The target was an N-acetyltransferase domain-containing protein from Thermoprotei.

Target sequence: MESLEEDSSSLLKVRVRIATPTDKLAVVRILRKSFTGSYRYWSIRDMDETLVLVAELGNRVVGVAEVYTSFVEGYGKVGVVYFLAVDREYRGMGIGRTLVLEAEKLFKRERCLYSAASTVASNTASQRLFRSLGYSLFTRENRVYWDLVDALSAYEDDVVMAKKL

Starting nanobody, numbered sequentially along the chain: QVQLVETGGGLVQPGGSLRLSCTASGFNLGAGVMTWYRQAPGKQRELVAVIYSQFDLPNYTDSVRGRFTISRDNTKNMVYLQMNSLKPEDTAVYYCNVRWTDSWGQGTQVTVSS

Backbone model:
């Protein structure tokens, strides 16, 4: 039967697409392993309320982004990266970066003026990722945090990350 | 449990048009992601079109872009796929899916005779 067509170029090529229902089990598995507590609950529940992107290596789903848009007074349409998760066995391969960049393409097509996300202060990996993509970081001491917190559903998060598109 | 019923398929000549309809029972078609898929014999089910209430523009697979239009009518609890300029390669069973449901309807057969 079909032998492996796994070469190094095939295994290193990350492809992002809109999820289909057949991806549900893989997406839920990644979300369950990536989040705990309320983040786990909401990331899974809100799959029905968000556009879900998946990252693939070969036939394997290795990353997930849940995105939406929201209008914010003073900011126009804001694209939101609501949840971002990469299978921990595949971290460090640029998968999270690729998912955010593909989300930004969708946001630009939707004429979003900003892309935004949020996280907790202790999640330095997420903060470093978004900063490397040109996002500015705002804590509760900055008006931008408060301007965006509702649209991002970021009430439990300490850091808002935003980029003008 | 969500039950999906696709209608509007049929036999059509190349260049013709069809309008597929999807009704969903057991929930309201309000917000969320609504999709059309198709499956040709011997092939895997592929995405055709997706519409999401928080995005202004639908997304389409490249082979149908410019020819097909997905839309919805929340007052009738329906999702549609308008198919224009049909080609023989569009021959397939067409399915809708309106959320992350594990349930699929019977689909509706579209046959474009060459």
């Amino acid at each position: 039967m079909e032998s492996l067509e796994e070469d190094s170029s095939s295994l290193l090529k990350v492809r992002v697409r809109i999820a289909t229902p057949t991806d549900k089990l893989a997406v839920v598995r990644i979300l369950r392993k990536s989040f705990t507590g309320s983040y786990r609950y909401w990331s899974i529940r809100d799959m029905d309320e968000t556009l879900v992107l998946v990252a693939e290596l070969g036939n394997r789903v290795v990353g997930v982004a849940e995105v939406y848009t929201s209008f914010v007074e003073g900011y126009g349409k804001v694209g939101v990266v609501y949840f971002l998760a990469v299978d921990r066995e595949y971290r460090g391969m640029g998968i999270g970066r690729t998912l955010v960049l593909e989300a930004e393409k969708l946001f630009k097509r939707e004429r979003c003026l900003y892309s935004a996300a949020s996280t907790v202060a202790s999640n330095t990996a997420s903060q470093r990722l978004f900063r490397s993509l040109g996002y500015s970081l705002f804590t509760r001491e900055n008006r931008v945090y408060w301007d965006l917190v509702d649209a991002l559903s970021a009430y439990e998060d300490d850091v808002v990350m935003a980029k003008k598109l | 449990q969500v039950q999906l019923v696709e209608t509007g398929g049929g036999l059509v000549q190349p260049g013709g048009s069809l309008r597929l309809s999807c009704t969903a029972s057991g929930f309201n078609l309000g917000a969320g992601v609504m999709t059309w898929y198709r499956q040709a014999p011997g092939k895997q089910r592929e995405l055709v079109a997706v519409i999401y209430s928080q995005f202004d523009l639908p997304n389409y697979t490249d082979s149908v872009r410019g020819r097909f239009t997905i839309s919805r009518d929340n007052t009738k609890n329906m999702v549609y796929l308008q198919m224009n300029s049909l080609k023989p390669e569009d021959t397939a069973v067409y399915y809708c899916n309106v959320r992350w449901t594990d349930s699929w309807g019977q689909g509706t057969q579209v046959t474009v005779s060459s």

All structures and changes in binding described here were predicted by computation, and none was confirmed by measurement.

## Round 1: N28 and R99

The variant with N28->T and R99->F was predicted to bind far better than the starting nanobody. In CDR3, R99 had only grazed the target's P21 and D48, whereas F99 packed against A19, T20 and P21. An aromatic ring plausibly suited this small, uncharged patch better than arginine did.

Position 28, in CDR1, made no lasting contact in either form. Elsewhere, the binder's V33 gained a backbone hydrogen bond with target D48, and A31 and V33 settled against E49, while binder Y52 let go of E49. F99 was the likelier contributor, although it was not tested alone. This variant became the working design.

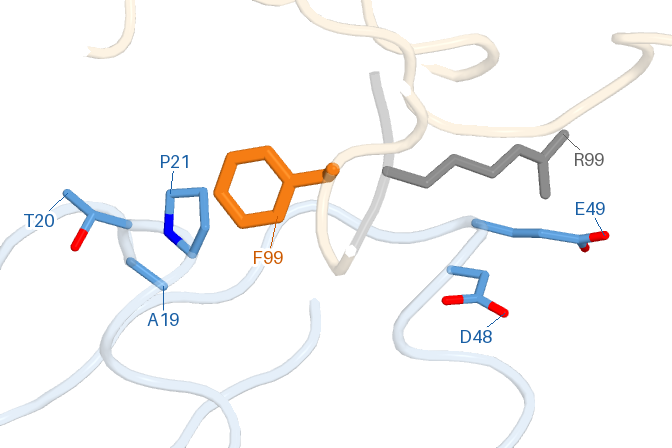
R99->F beside target A19, T20, P21, D48 and E49, with the old side chain in gray, the new one in orange and target residues in blue. In every panel, a dashed line is a polar contact in that particular model; the text follows the consensus of the predictions, so the two can differ.

## Round 2: Y52, S53 and W100

With Y52->D, S53->N and W100->Y, modelled binding was much weaker than for the working design, and no reliable complex emerged. In CDR2, Y52 had rested on target L51, and S53 had held no steady contact. In CDR3, W100 had packed against target A19, P21, K24, M47 and V52 and hydrogen-bonded to the backbone of M47.

Tyrosine would fill less of that site, and aspartate would put a charge beside a leucine. Either could have mattered. The replacements were discarded.

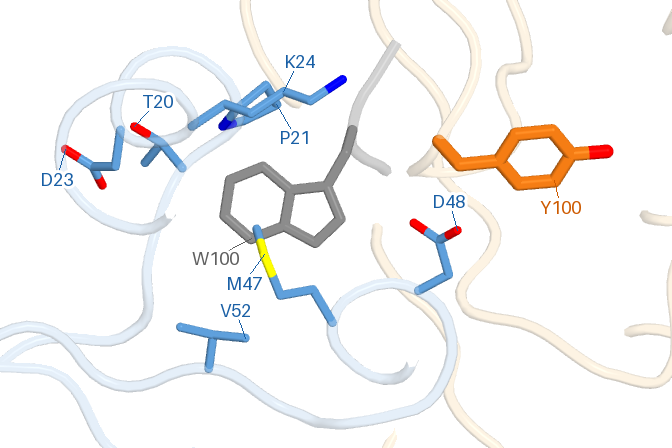
W100->Y, laid onto the earlier design's pose, with target T20, P21, D23, K24, M47, D48 and V52.

## Round 3: G32

G32->N gave a binder that was likely tighter, according to the prediction. This CDR1 glycine had brushed target D48, and the asparagine brushed both D48 and E49. Such light contact did not explain the gain, though replacing a flexible glycine may have steadied the loop. N32 joined the working design.

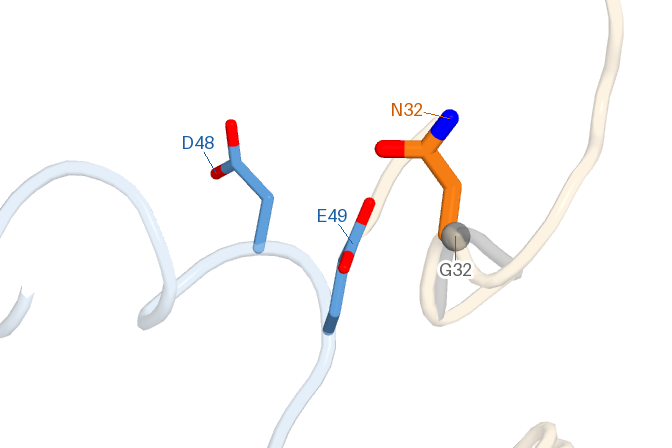
G32->N beside target D48 and E49.

## Round 4: V33, Q54 and D56

Together, V33->S, Q54->T and D56->S amounted to a predicted improvement. In CDR1, S33 kept the backbone hydrogen bond with target D48 and traded valine's packing on E49 for a hydrogen bond to the backbone of T50. In CDR2, T54 gave up glutamine's packing on target Y68 but packed on T69 and hydrogen-bonded to both its backbone and its side chain.

D56 had formed a salt bridge with target K77, at the price of sitting near the like charge of E110. S56 lost the bridge, kept the backbone bond to E110 and added a hydroxyl bond to it. Nearby, binder Y52 reached target I18, and S53 engaged E49 and T50.

Small hydroxyl side chains appeared to suit this surface, although their separate contributions were unresolved. All three were carried forward.

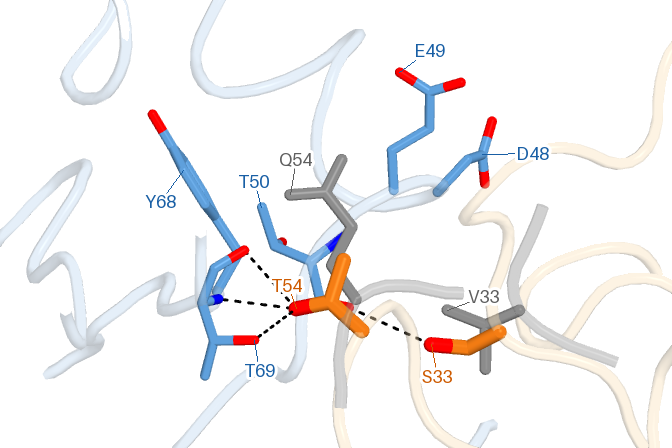
Q54->T and V33->S with target D48, E49, T50, Y68 and T69.

## Round 5: S53

Under S53->F, computed binding to the target was far worse. The serine had hydrogen-bonded to the backbone of target E49 and packed on T50, whereas phenylalanine only packed on E49.

The losses spread to other binder residues: S33 lost its bond to target T50, T54 a bond to T69, and F55 its contact with L106. The ring probably crowded a close-fitting spot and displaced its neighbours. The working design kept S53.

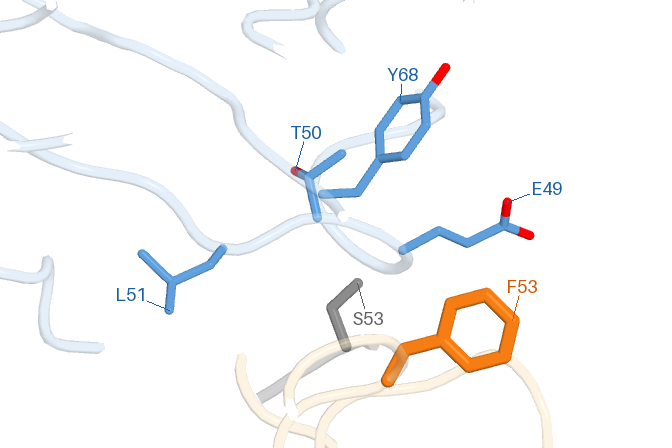
S53->F with target E49, T50, L51 and Y68.

## Round 6: Y52, S56 and F99

Against the working design, the variant with Y52->L, S56->T and F99->L ranked far lower for predicted binding. It had no dependable pose, so its contacts could not be read.

Y52 had covered target I18 and L51, and F99 had covered A19 through P21. Leucine preserved hydrophobicity but not the reach or flat face of a ring. Threonine retained the hydroxyl that S56 had offered target E110, but added a methyl group. No single cause could be assigned, and none of these replacements was kept.

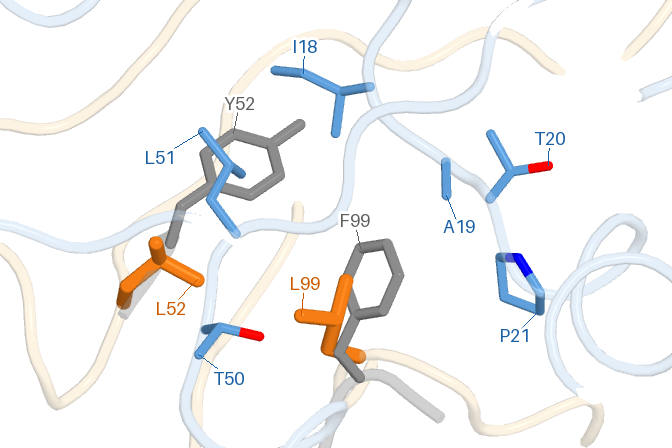
F99->L and Y52->L with target I18, A19, T20, P21, T50 and L51.

## Round 7: T101

The T101->G variant was predicted to bind about equally well. Although this CDR3 position lay next to binder W100, neither threonine nor glycine made steady contact with the target, so there was apparently little to lose. T101 stayed.

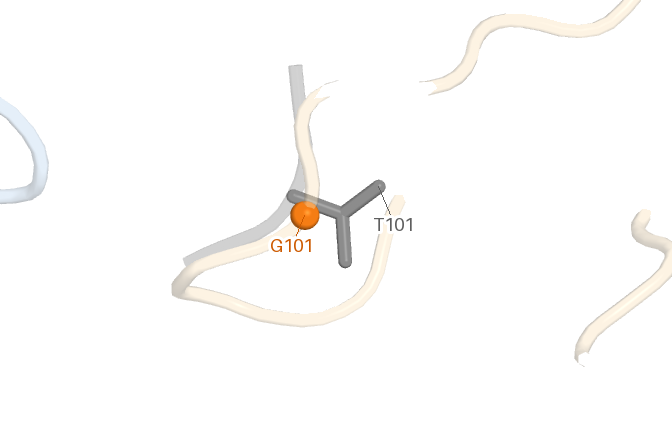
T101->G, with no target residue close enough to be drawn.

## Round 8: A31, N32 and M34

With A31->R, N32->F and M34->L, all in CDR1, modelled binding matched that of the working design. A31 and N32 had only skimmed target D48 and E49. Now R31 formed a salt bridge with E49 and F32 packed on both acids, while position 34 remained out of contact.

The added contacts brought no net benefit, perhaps because a surface salt bridge must repay the cost of stripping water from both charges. The working design was unchanged.

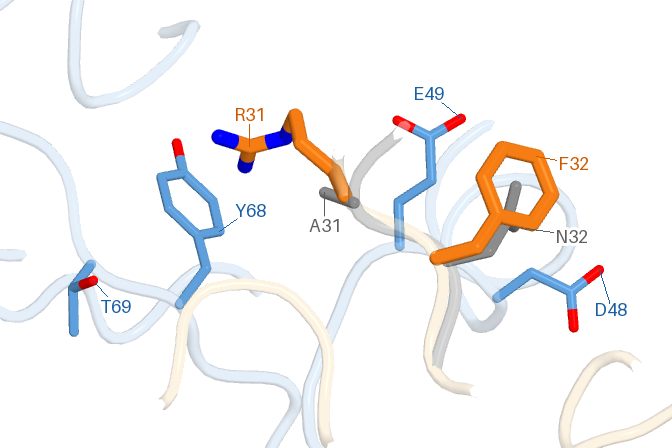
A31->R and N32->F with target D48, E49, Y68 and T69.

## Round 9: A31 and S33

A31->Y with S33->R gave a binder predicted to be much looser, and no trustworthy pose was found. A31 had been peripheral, but S33 had lain against the target backbone, bonding to D48 and T50.

Since position 31 had accepted a large residue in round 8, R33 was the stronger suspect. Arginine may have been too bulky there despite the nearby acids. Both replacements were dropped.

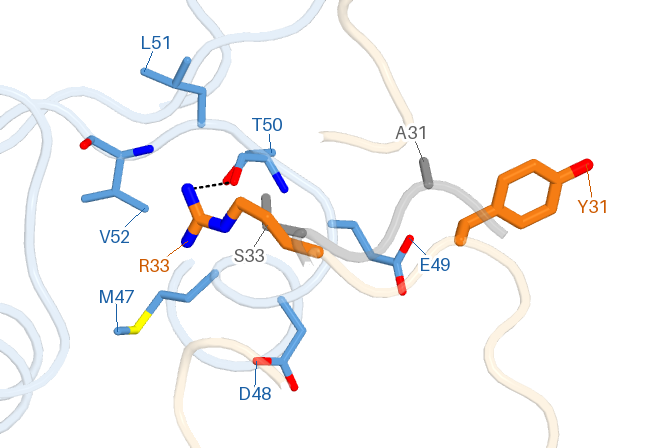
S33->R and A31->Y with target M47, D48, E49, T50, L51 and V52.

## Round 10: N32

N32->F alone was a neutral change in the prediction. Phenylalanine again packed on target D48 and E49, where asparagine had made only glancing contact. Binder S53 gained packing on E49, while F55 lost target L106.

Position 32 thus seemed to tolerate bulk without rewarding it, and the other replacements of round 8 had apparently added little together. N32 was retained.

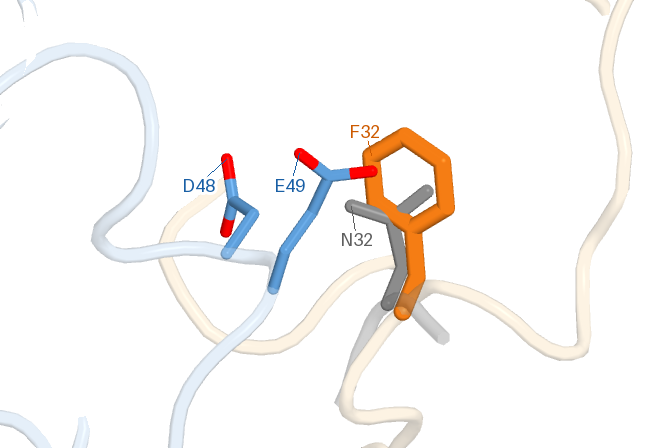
N32->F beside target D48 and E49.

## Round 11: Y52, S53 and S56

Under Y52->W, S53->E and S56->W, expected binding fell sharply, and the complex could not be modelled with confidence. Y52 had packed on target I18 and L51, while the serines had hydrogen-bonded to the E49 backbone and to E110.

Every replacement added bulk to CDR2, and E53 would also have brought negative charge toward target E49. Crowding and repulsion were both plausible. The variant was set aside.

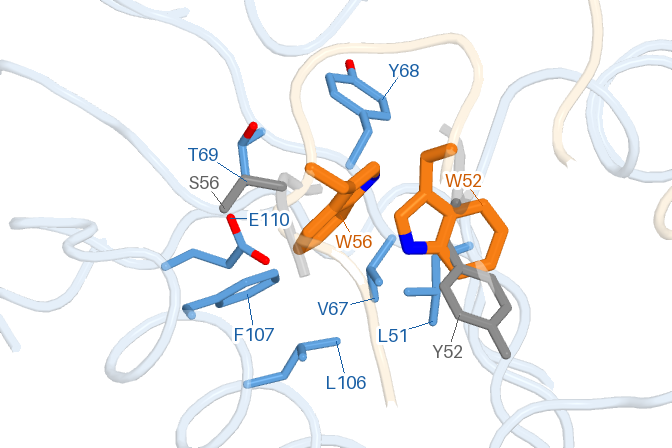
S56->W and Y52->W with target L51, V67, Y68, T69, L106, F107 and E110.

## Round 12: Y52

The Y52->G variant ranked far below the working design for predicted binding and yielded no credible pose. Glycine removed the ring that had covered target I18 and L51, and may also have loosened CDR2.

This lone replacement showed that losing Y52 could suffice to undo the modelled interface. It may also help explain rounds 2, 6 and 11, although other changes accompanied those. Y52 remained.

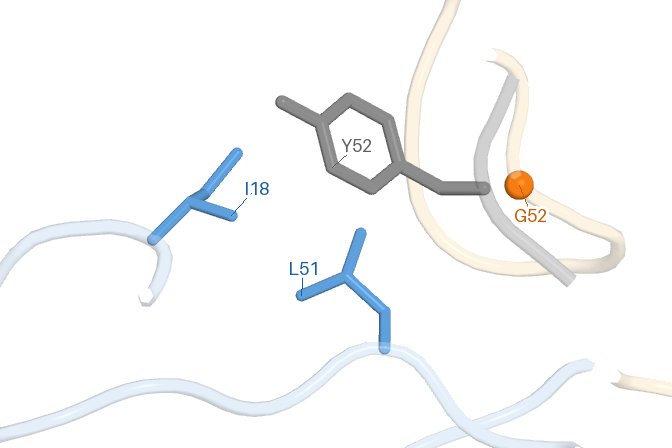
Y52->G, laid onto the earlier design's pose, with target I18 and L51.

## Round 13: S33, Y52 and S53

The variant with S33->D, Y52->N and S53->I was computed to bind far worse, again without a reliable pose. Asparagine could hardly reproduce tyrosine's packing on target I18 and L51. Isoleucine lacked the hydroxyl with which S53 had bonded to the backbone of target E49, and aspartate put a charge near D48, where S33 had fitted. Any of these might have been responsible, and none was kept.

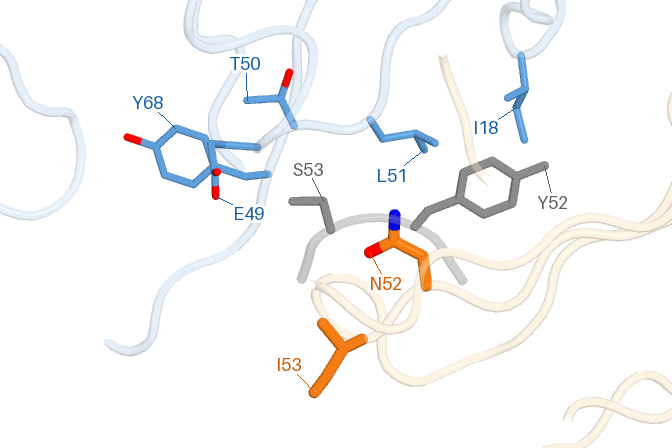
Y52->N and S53->I with target I18, E49, T50, L51 and Y68.

## Round 14: F55, S56 and F99

With F55->M, S56->R and F99->Q, modelled binding was weaker and the nanobody adopted a different pose. In CDR2, F55 had nestled among target L51, V67, Y68, T69, L106, F107 and E110, whereas M55 held no steady contact.

R56 left target E110, packed on Y68 and hydrogen-bonded to S153 and the E49 backbone. Q99 exchanged packing on target A19 through P21 for bonds to the backbones of M47 and T50. These polar contacts apparently did not make up for the lost aromatic packing, and the working design stood.

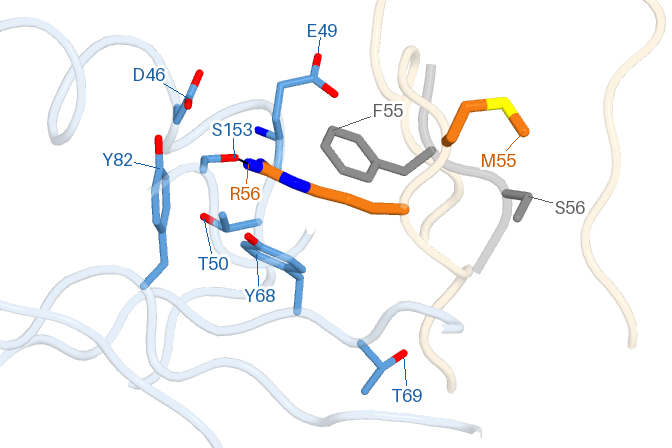
F55->M and S56->R, with the old binder laid onto the new pose, alongside target D46, E49, T50, Y68, T69, Y82 and S153.

## Round 15: S56

S56->G gave a binder predicted to be far looser. Glycine kept the backbone hydrogen bond to target E110 but lost the hydroxyl bond. Binder T54 gained packing on target Y68, while S33 lost its bonds to D48 and T50, and S53 came away from T50.

The effect reached into CDR1, suggesting that the serine helped seat the whole binder, through its hydroxyl or by being less flexible than glycine. S56 was kept.

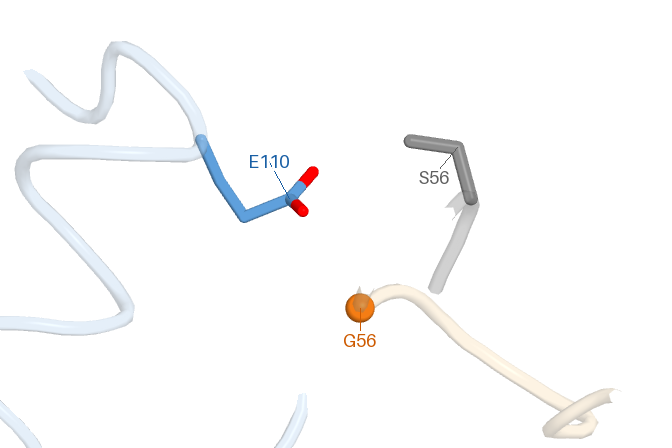
S56->G beside target E110, with the old binder laid onto the new pose.

## What the predictions favor

The best design was that of round 4, carrying N28->T, G32->N, V33->S, Q54->T, D56->S and R99->F. It had a confidently modelled interface and was predicted to bind far better than the start.

Final sequence: QVQLVETGGGLVQPGGSLRLSCTASGFTLGANSMTWYRQAPGKQRELVAVIYSTFSLPNYTDSVRGRFTISRDNTKNMVYLQMNSLKPEDTAVYYCNVFWTDSWGQGTQVTVSS

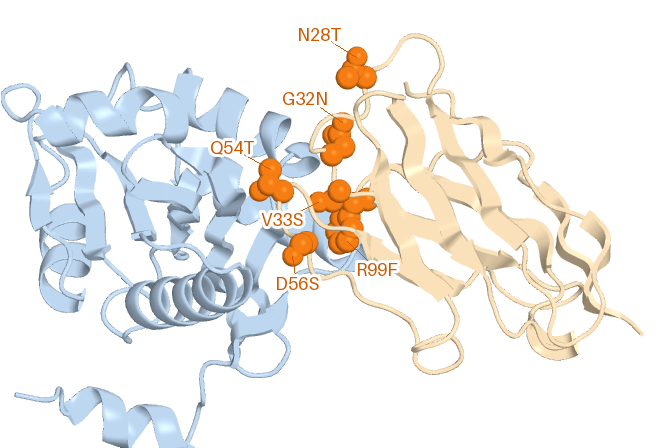
The whole final complex, with the target in pale blue, the binder in pale orange and side chains that differ from the start as orange spheres.

The predictions favored aromatic binder residues on the target's hydrophobic patches: Y52 on I18 and L51, F55 among L51, V67, Y68, L106 and F107, F99 on A19 through P21, and W100 among P21, K24, M47 and V52. Of these, only Y52 was tested by a lone replacement.

Between the rings, they favored small hydroxyl side chains: binder S33 and S53 against the target backbone from D48 to T50, T54 at T69, and S56 at E110. Binder positions 31, 32, 34 and 101 tolerated some change, though N32 was preferred to glycine.

The changes to avoid were removal of Y52, a bulky ring at 53 and glycine at 56. Less certainly, the predictions also disfavored charged residues at 33 and giving up the rings at 55, 99 or 100.